# Designing a nanobody against cobalt-precorrin 5A hydrolase

The target is cobalt-precorrin 5A hydrolase from Phyllobacteriaceae, possibly a single domain of the enzyme. The binding site combines a largely hydrophobic strand with neighbouring loops and helices that carry several charged residues.

Target sequence: MIVAGIGSRKGVSREQVLGAINTALGVHDLDIARLDALATGKLKQHEDAIFQAGRQLRRAIIIVGDAELAEAGKRARTHSELSLEATGAPSLSEAAALAAAGPGSRLLGPRIVREAVTCAIAISGDKA

Starting nanobody (VHH): QVQLQESGGGLVMTGGSLRLSCAVSGRISDAMLVAWFRQAPGKEREFVSGMWWGSGITYSADSVKDRFTISRDKTKNTVYLQMNSLKPEDTAVYYCAAASPLYDRDNYNADDFDYWGQGTQVTVSS

All structures and binding effects described here are computed rather than measured. Numbering is sequential along each chain and follows no antibody scheme, and residues belong to the binder unless labelled as the target's. Each trial modifies the best design so far, called the parent.

## 1. S55G

S55 in CDR2 rests against target A100. If S55G goes ahead, the parent is predicted to remain the better binder, so the change is dropped. Glycine only grazes target M1 and A100, although I57 gains contact with target E68. Lost packing or a more flexible loop may account for the cost.

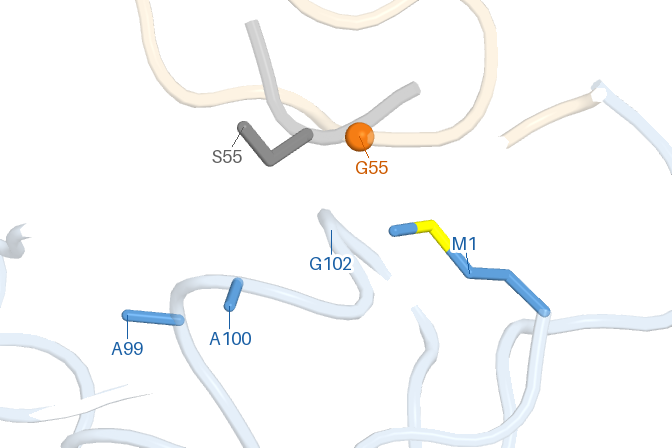
S55G near target M1, A99 and A100, with the old side chain in gray, the new residue in orange and target residues in blue. Here and below, any dashes link polar atoms that lie close in one sampled model; the text counts only contacts that most of the models share.

## 2. G54N/S55G/I57T

In CDR2, G54 has no stable partner, S55 meets target A100 and I57 meets target V64. Once G54N/S55G/I57T is introduced, predicted binding becomes far weaker, and the parent stays. The variant cannot be placed reliably on the target. S55G is unfavorable alone, and the other changes probably add to its cost.

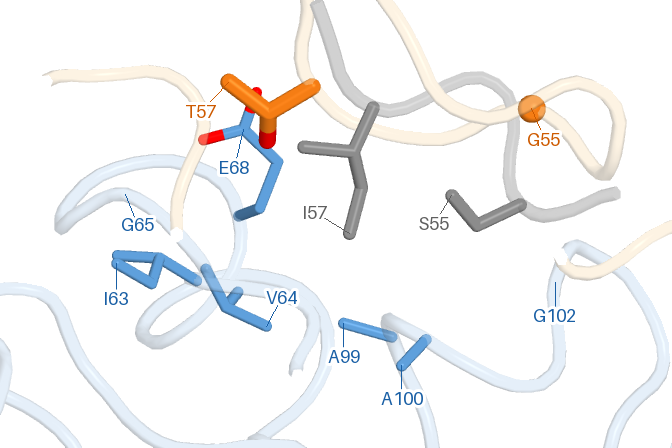
I57T and S55G overlaid on the parent's pose, near target V64, E68 and A100.

## 3. I57Y/Y103D

I57 touches target V64, while Y103 in CDR3 lies against target R55, R58 and R59. The computed verdict on I57Y/Y103D is strongly detrimental, and the pair is discarded. No dependable binding geometry emerges. Aspartate might seem suited to three arginines, but any attraction may be outweighed by lost aromatic packing or added bulk at position 57.

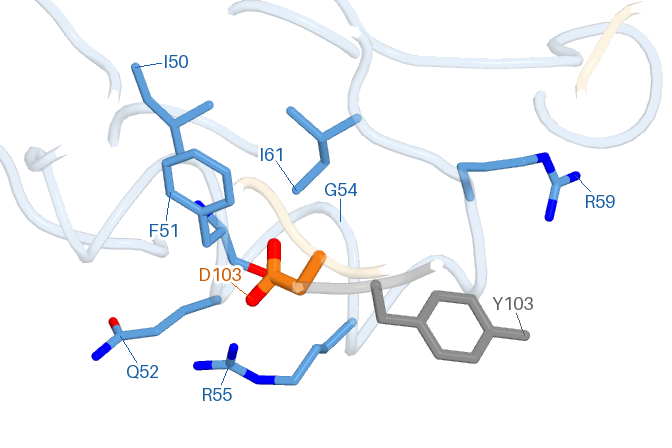
Y103D overlaid on the parent's pose, near target F51, R55 and R59.

## 4. L102F

L102 in CDR3 lightly brushes target R59, A60 and I61. Compared with the parent, L102F is predicted to enhance affinity greatly, and it is carried forward. F102 forms a backbone-to-backbone hydrogen bond with target I61, which W52 now also contacts. Since the ring cannot supply that bond, it may act indirectly, settling the loop against the strand.

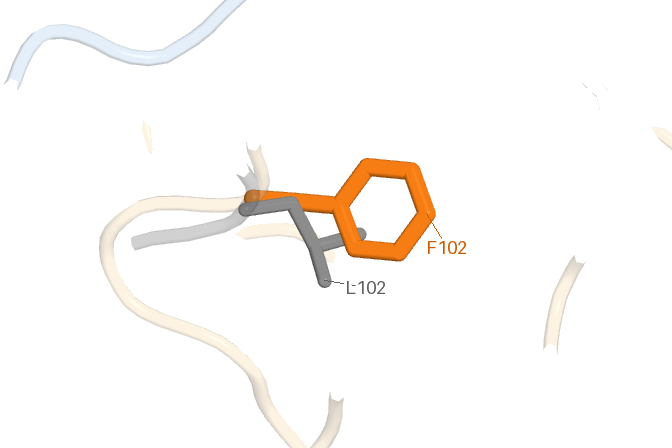
L102F, with no target residue close enough to be drawn.

## 5. W52F/I57T

In CDR2, W52 covers target A60, I61 and I62, and I57 sits against target V64 and A99. If W52F/I57T goes ahead, the parent is expected to bind far better, so it is retained. The variant finds no reliable placement. Both changes shrink the nonpolar surface offered to a hydrophobic patch, a plausible cause, though their effects cannot be separated.

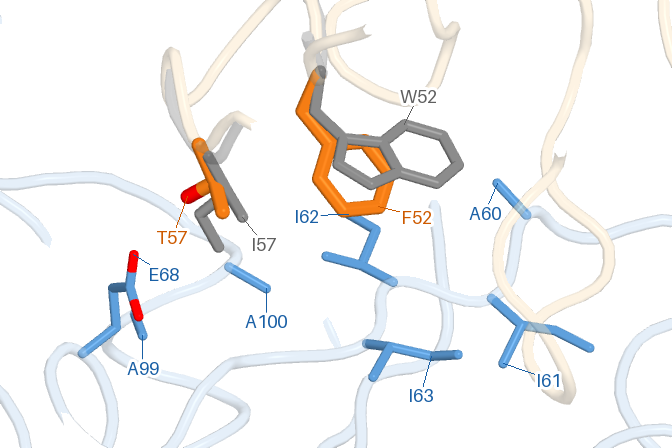
W52F/I57T overlaid on the parent's pose, near target A60, I61, I62 and A99.

## 6. D30F/P101E

D30 in CDR1 contacts target M1, and P101 in CDR3 contacts target A60. With D30F/P101E introduced, the nanobody becomes a much weaker binder in the model, and neither change is kept. Its position on the target is uncertain. A bulky ring at position 30 or a charge beside the target alanine could be responsible.

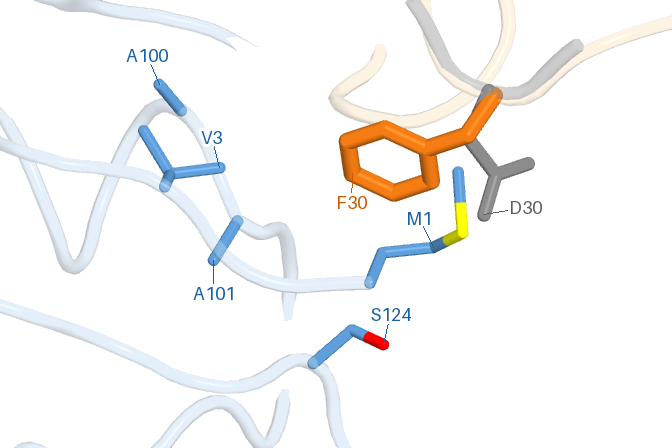
D30F near target M1, V3 and A100.

## 7. D30S/S55N

D30 and S55 touch target M1 and A100, respectively. The predicted verdict on D30S/S55N is severely detrimental, leaving the parent in place. No trustworthy complex is available to explain the loss. Both replacements are polar, which suggests that polarity alone is insufficient at one or both positions.

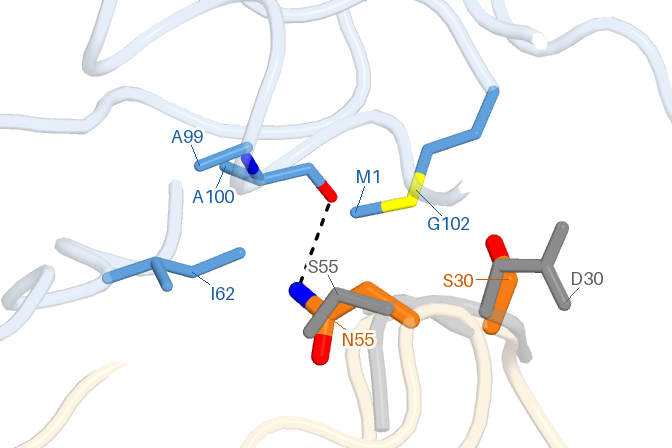
D30S/S55N near target M1, I62 and A100.

## 8. Y103K/D104S

In CDR3, Y103 lies along target G54, R55, R58 and R59, while D104 skims target F51. Relative to the parent, Y103K/D104S is predicted to reduce affinity sharply and is set aside. Neither new residue holds a contact, P101 leaves target A60, and F102 loses its hydrogen bond to target I61. Lysine may be repelled by the target arginines without replacing the ring's packing, dislodging the loop.

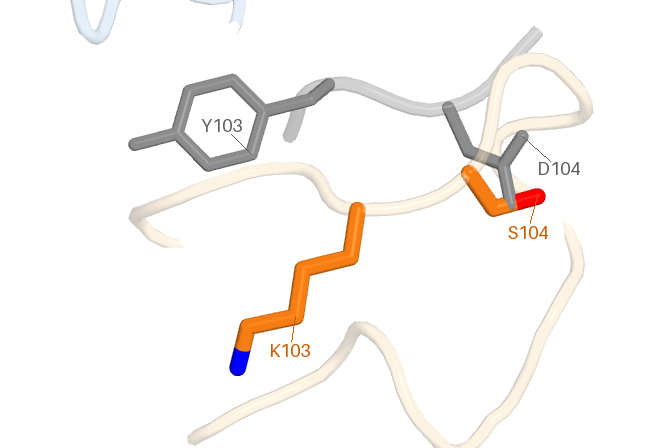
Y103K/D104S with the parent overlaid on the new pose and no target residue near enough to draw.

## 9. W52M/R105Q

W52 spans target A60, I61 and I62. R105 in CDR3 leans on target F51 and forms a salt bridge with target D48. If W52M/R105Q is made, the parent is predicted to be much the better binder, and it stays. The variant has no well-defined bound position. Glutamine cannot form the salt bridge and methionine lacks tryptophan's broad face, so either loss could matter.

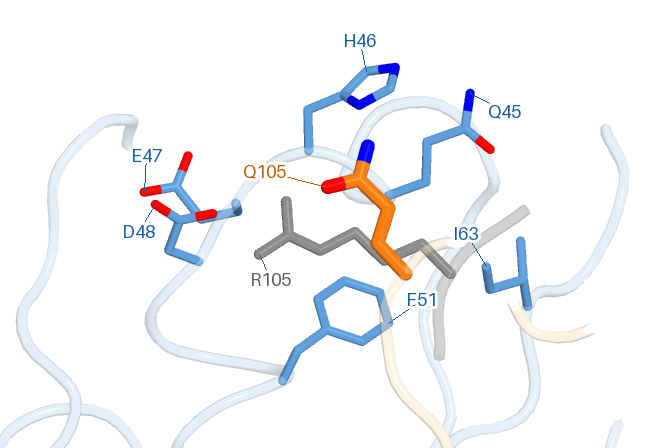
R105Q overlaid on the parent's pose, near target Q45, D48 and F51.

## 10. P101N/Y103R

P101 touches target A60, and Y103 touches target G54, R55, R58 and R59. Once P101N/Y103R is introduced, modelled binding becomes tighter, and this variant becomes the parent. N101 makes only glancing contacts, whereas R103 lies against target R55, R58 and I61 and hydrogen-bonds to the backbone of target R59.

Arginine's flat guanidinium group can stack with other arginines and donate hydrogen bonds, which may offset repulsion better than lysine does. The accompanying changes differ, however, so the comparison is not clean.

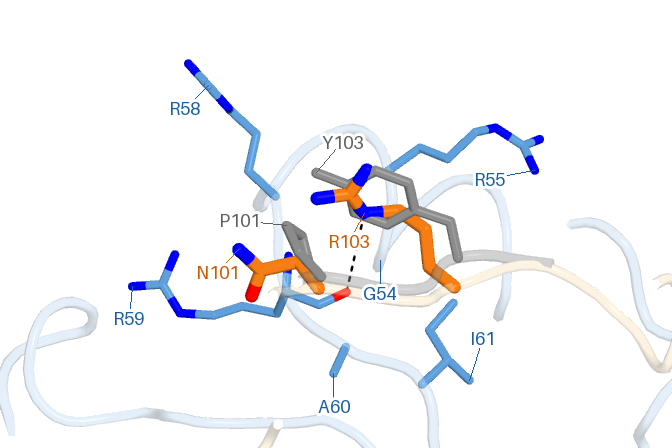
P101N/Y103R near target R55, R58, R59 and I61.

## 11. Y59L/F102V/D104S

Y59 in CDR2 contacts target I63 and hydrogen-bonds to its backbone. F102 bonds to target I61, and D104 grazes target F51 and I63. The computed verdict on Y59L/F102V/D104S is detrimental, and the changes are dropped. L59 has no lasting contact, while V102 keeps the backbone bond and S104 remains peripheral. Loss of the tyrosine's interactions is a likely contributor, though it is not tested alone.

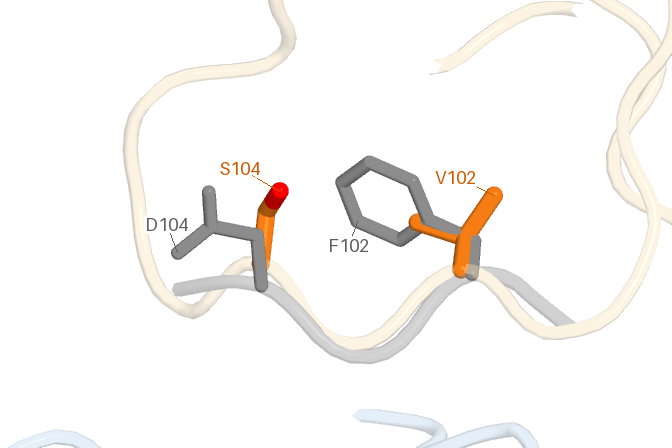
F102V and D104S, with no target residue within drawing distance.

## 12. S55N/N101L/R105G

S55 meets target A100, N101 brushes target R58, R59 and A60, and R105 engages target D48 and F51. Compared with the parent, S55N/N101L/R105G is predicted to reduce affinity greatly and is not adopted. N55 gains a hydrogen bond to the backbone of target A100, but the salt bridge disappears, I57 leaves target V64 and A99, and R103 leaves target R58. These losses appear to outweigh the new bond.

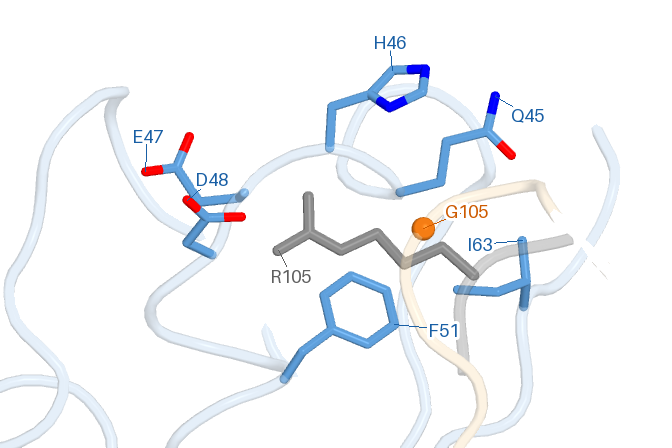
R105G near target Q45, D48 and F51.

## 13. N101F/R103G

N101 lies loosely beside target R58, R59 and A60, while R103 contacts target R55, R58 and I61 and bonds to target R59. If N101F/R103G goes ahead, the parent is expected to bind better, so it is kept. F101 settles against target R58, but G103 only skims target F51 and I61. The new ring seemingly cannot compensate for the missing arginine.

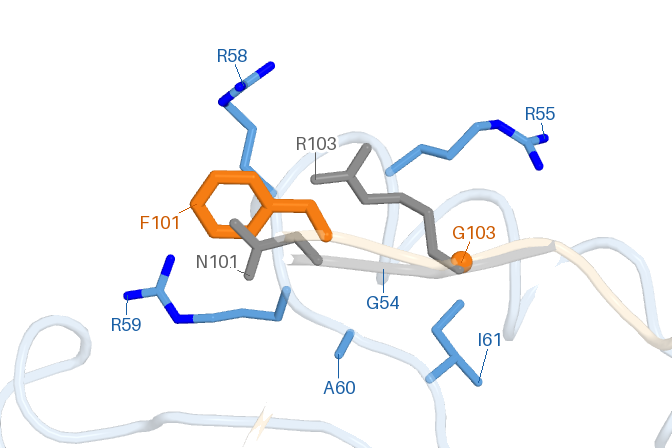
N101F/R103G near target R55, R58, R59 and A60.

## 14. V34M/A99S/D104G

V34 in CDR1 and A99 in CDR3 have no stable target contacts, and D104 only brushes target F51 and I63. Once V34M/A99S/D104G is introduced, predicted binding becomes tighter, and all three changes are carried forward. The new residues gain no contacts, although R103 exchanges packing against target R58 for target G54 and R59. That shift also occurs in trial 11, so the contacts do not explain the gain. An effect on loop shape is possible.

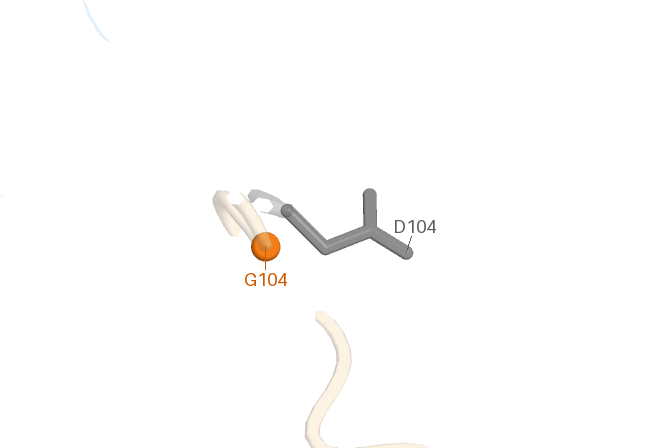
D104G, with no target residue close enough to appear.

## 15. S55D

S55 still rests on target A100. The modelled verdict on S55D is strongly detrimental, and serine is retained. No reliable bound arrangement is found. Target A100 lies at the end of a helix, where backbone carbonyls and the cost of shedding water may disfavor a carboxylate.

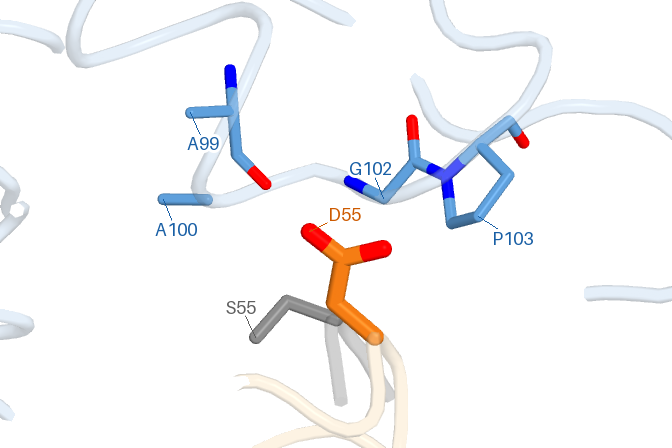
S55D overlaid on the parent's pose, near target A99, A100, G102 and P103.

## 16. D30G/R105S

D30 touches target M1. R105 bonds to the backbone of target Q45, pairs with target D48 and contacts target F51, though it lies near the like charge of target R55. Against the parent, D30G/R105S is predicted to reduce affinity greatly and is rejected. G30 scarcely reaches target M1, and S105 touches target Q45 and F51 without the hydrogen bond or salt bridge. Those interactions probably matter more than any relief from repulsion.

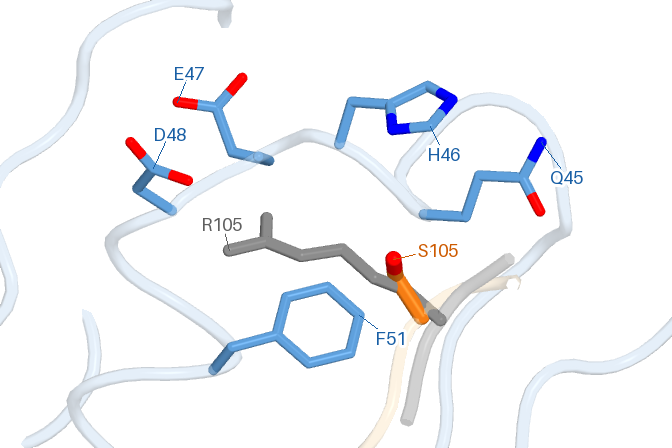
R105S near target Q45, D48 and F51.

## The final design and the target's preferences

The best design, from trial 14, carries V34M/A99S/P101N/L102F/Y103R/D104G. It is predicted to bind far better than the starting nanobody, and its interface is modelled with confidence.

Final sequence: QVQLQESGGGLVMTGGSLRLSCAVSGRISDAMLMAWFRQAPGKEREFVSGMWWGSGITYSADSVKDRFTISRDKTKNTVYLQMNSLKPEDTAVYYCAASSNFRGRDNYNADDFDYWGQGTQVTVSS

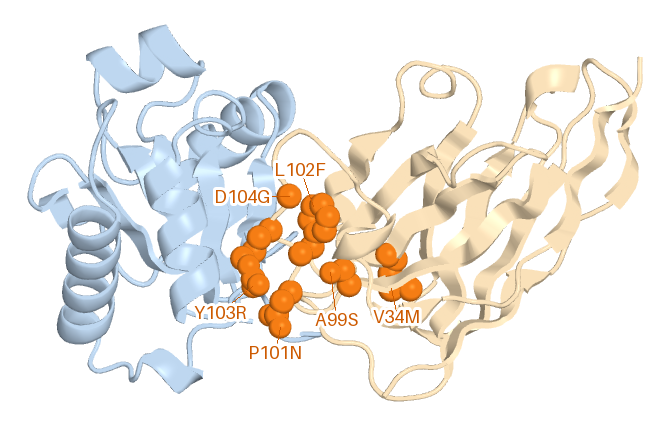
The final complex, with the target in pale blue, the binder in pale orange and side chains that differ from the start as orange spheres.

The predictions favor a binder that covers the target's hydrophobic strand and hydrogen-bonds to its backbone. W52 and I57 supply nonpolar bulk, Y59 bonds to target I63, and the backbone of F102 pairs with target I61. Phenylalanine at 102 is the only change whose predicted benefit is isolated.

Beside the strand, the favored design places two arginines, R103 along target R55 and R59, and R105 against target D48 and F51. Position 55 prefers small, neutral serine to either glycine or aspartate. D30 is best left against target M1, though its replacements, like those of most interface residues, are tested only in combination.

The predictions argue against shrinking the hydrophobic CDR2 residues, removing Y59, giving up the R105 salt bridge, or choosing a residue at position 103 by charge alone.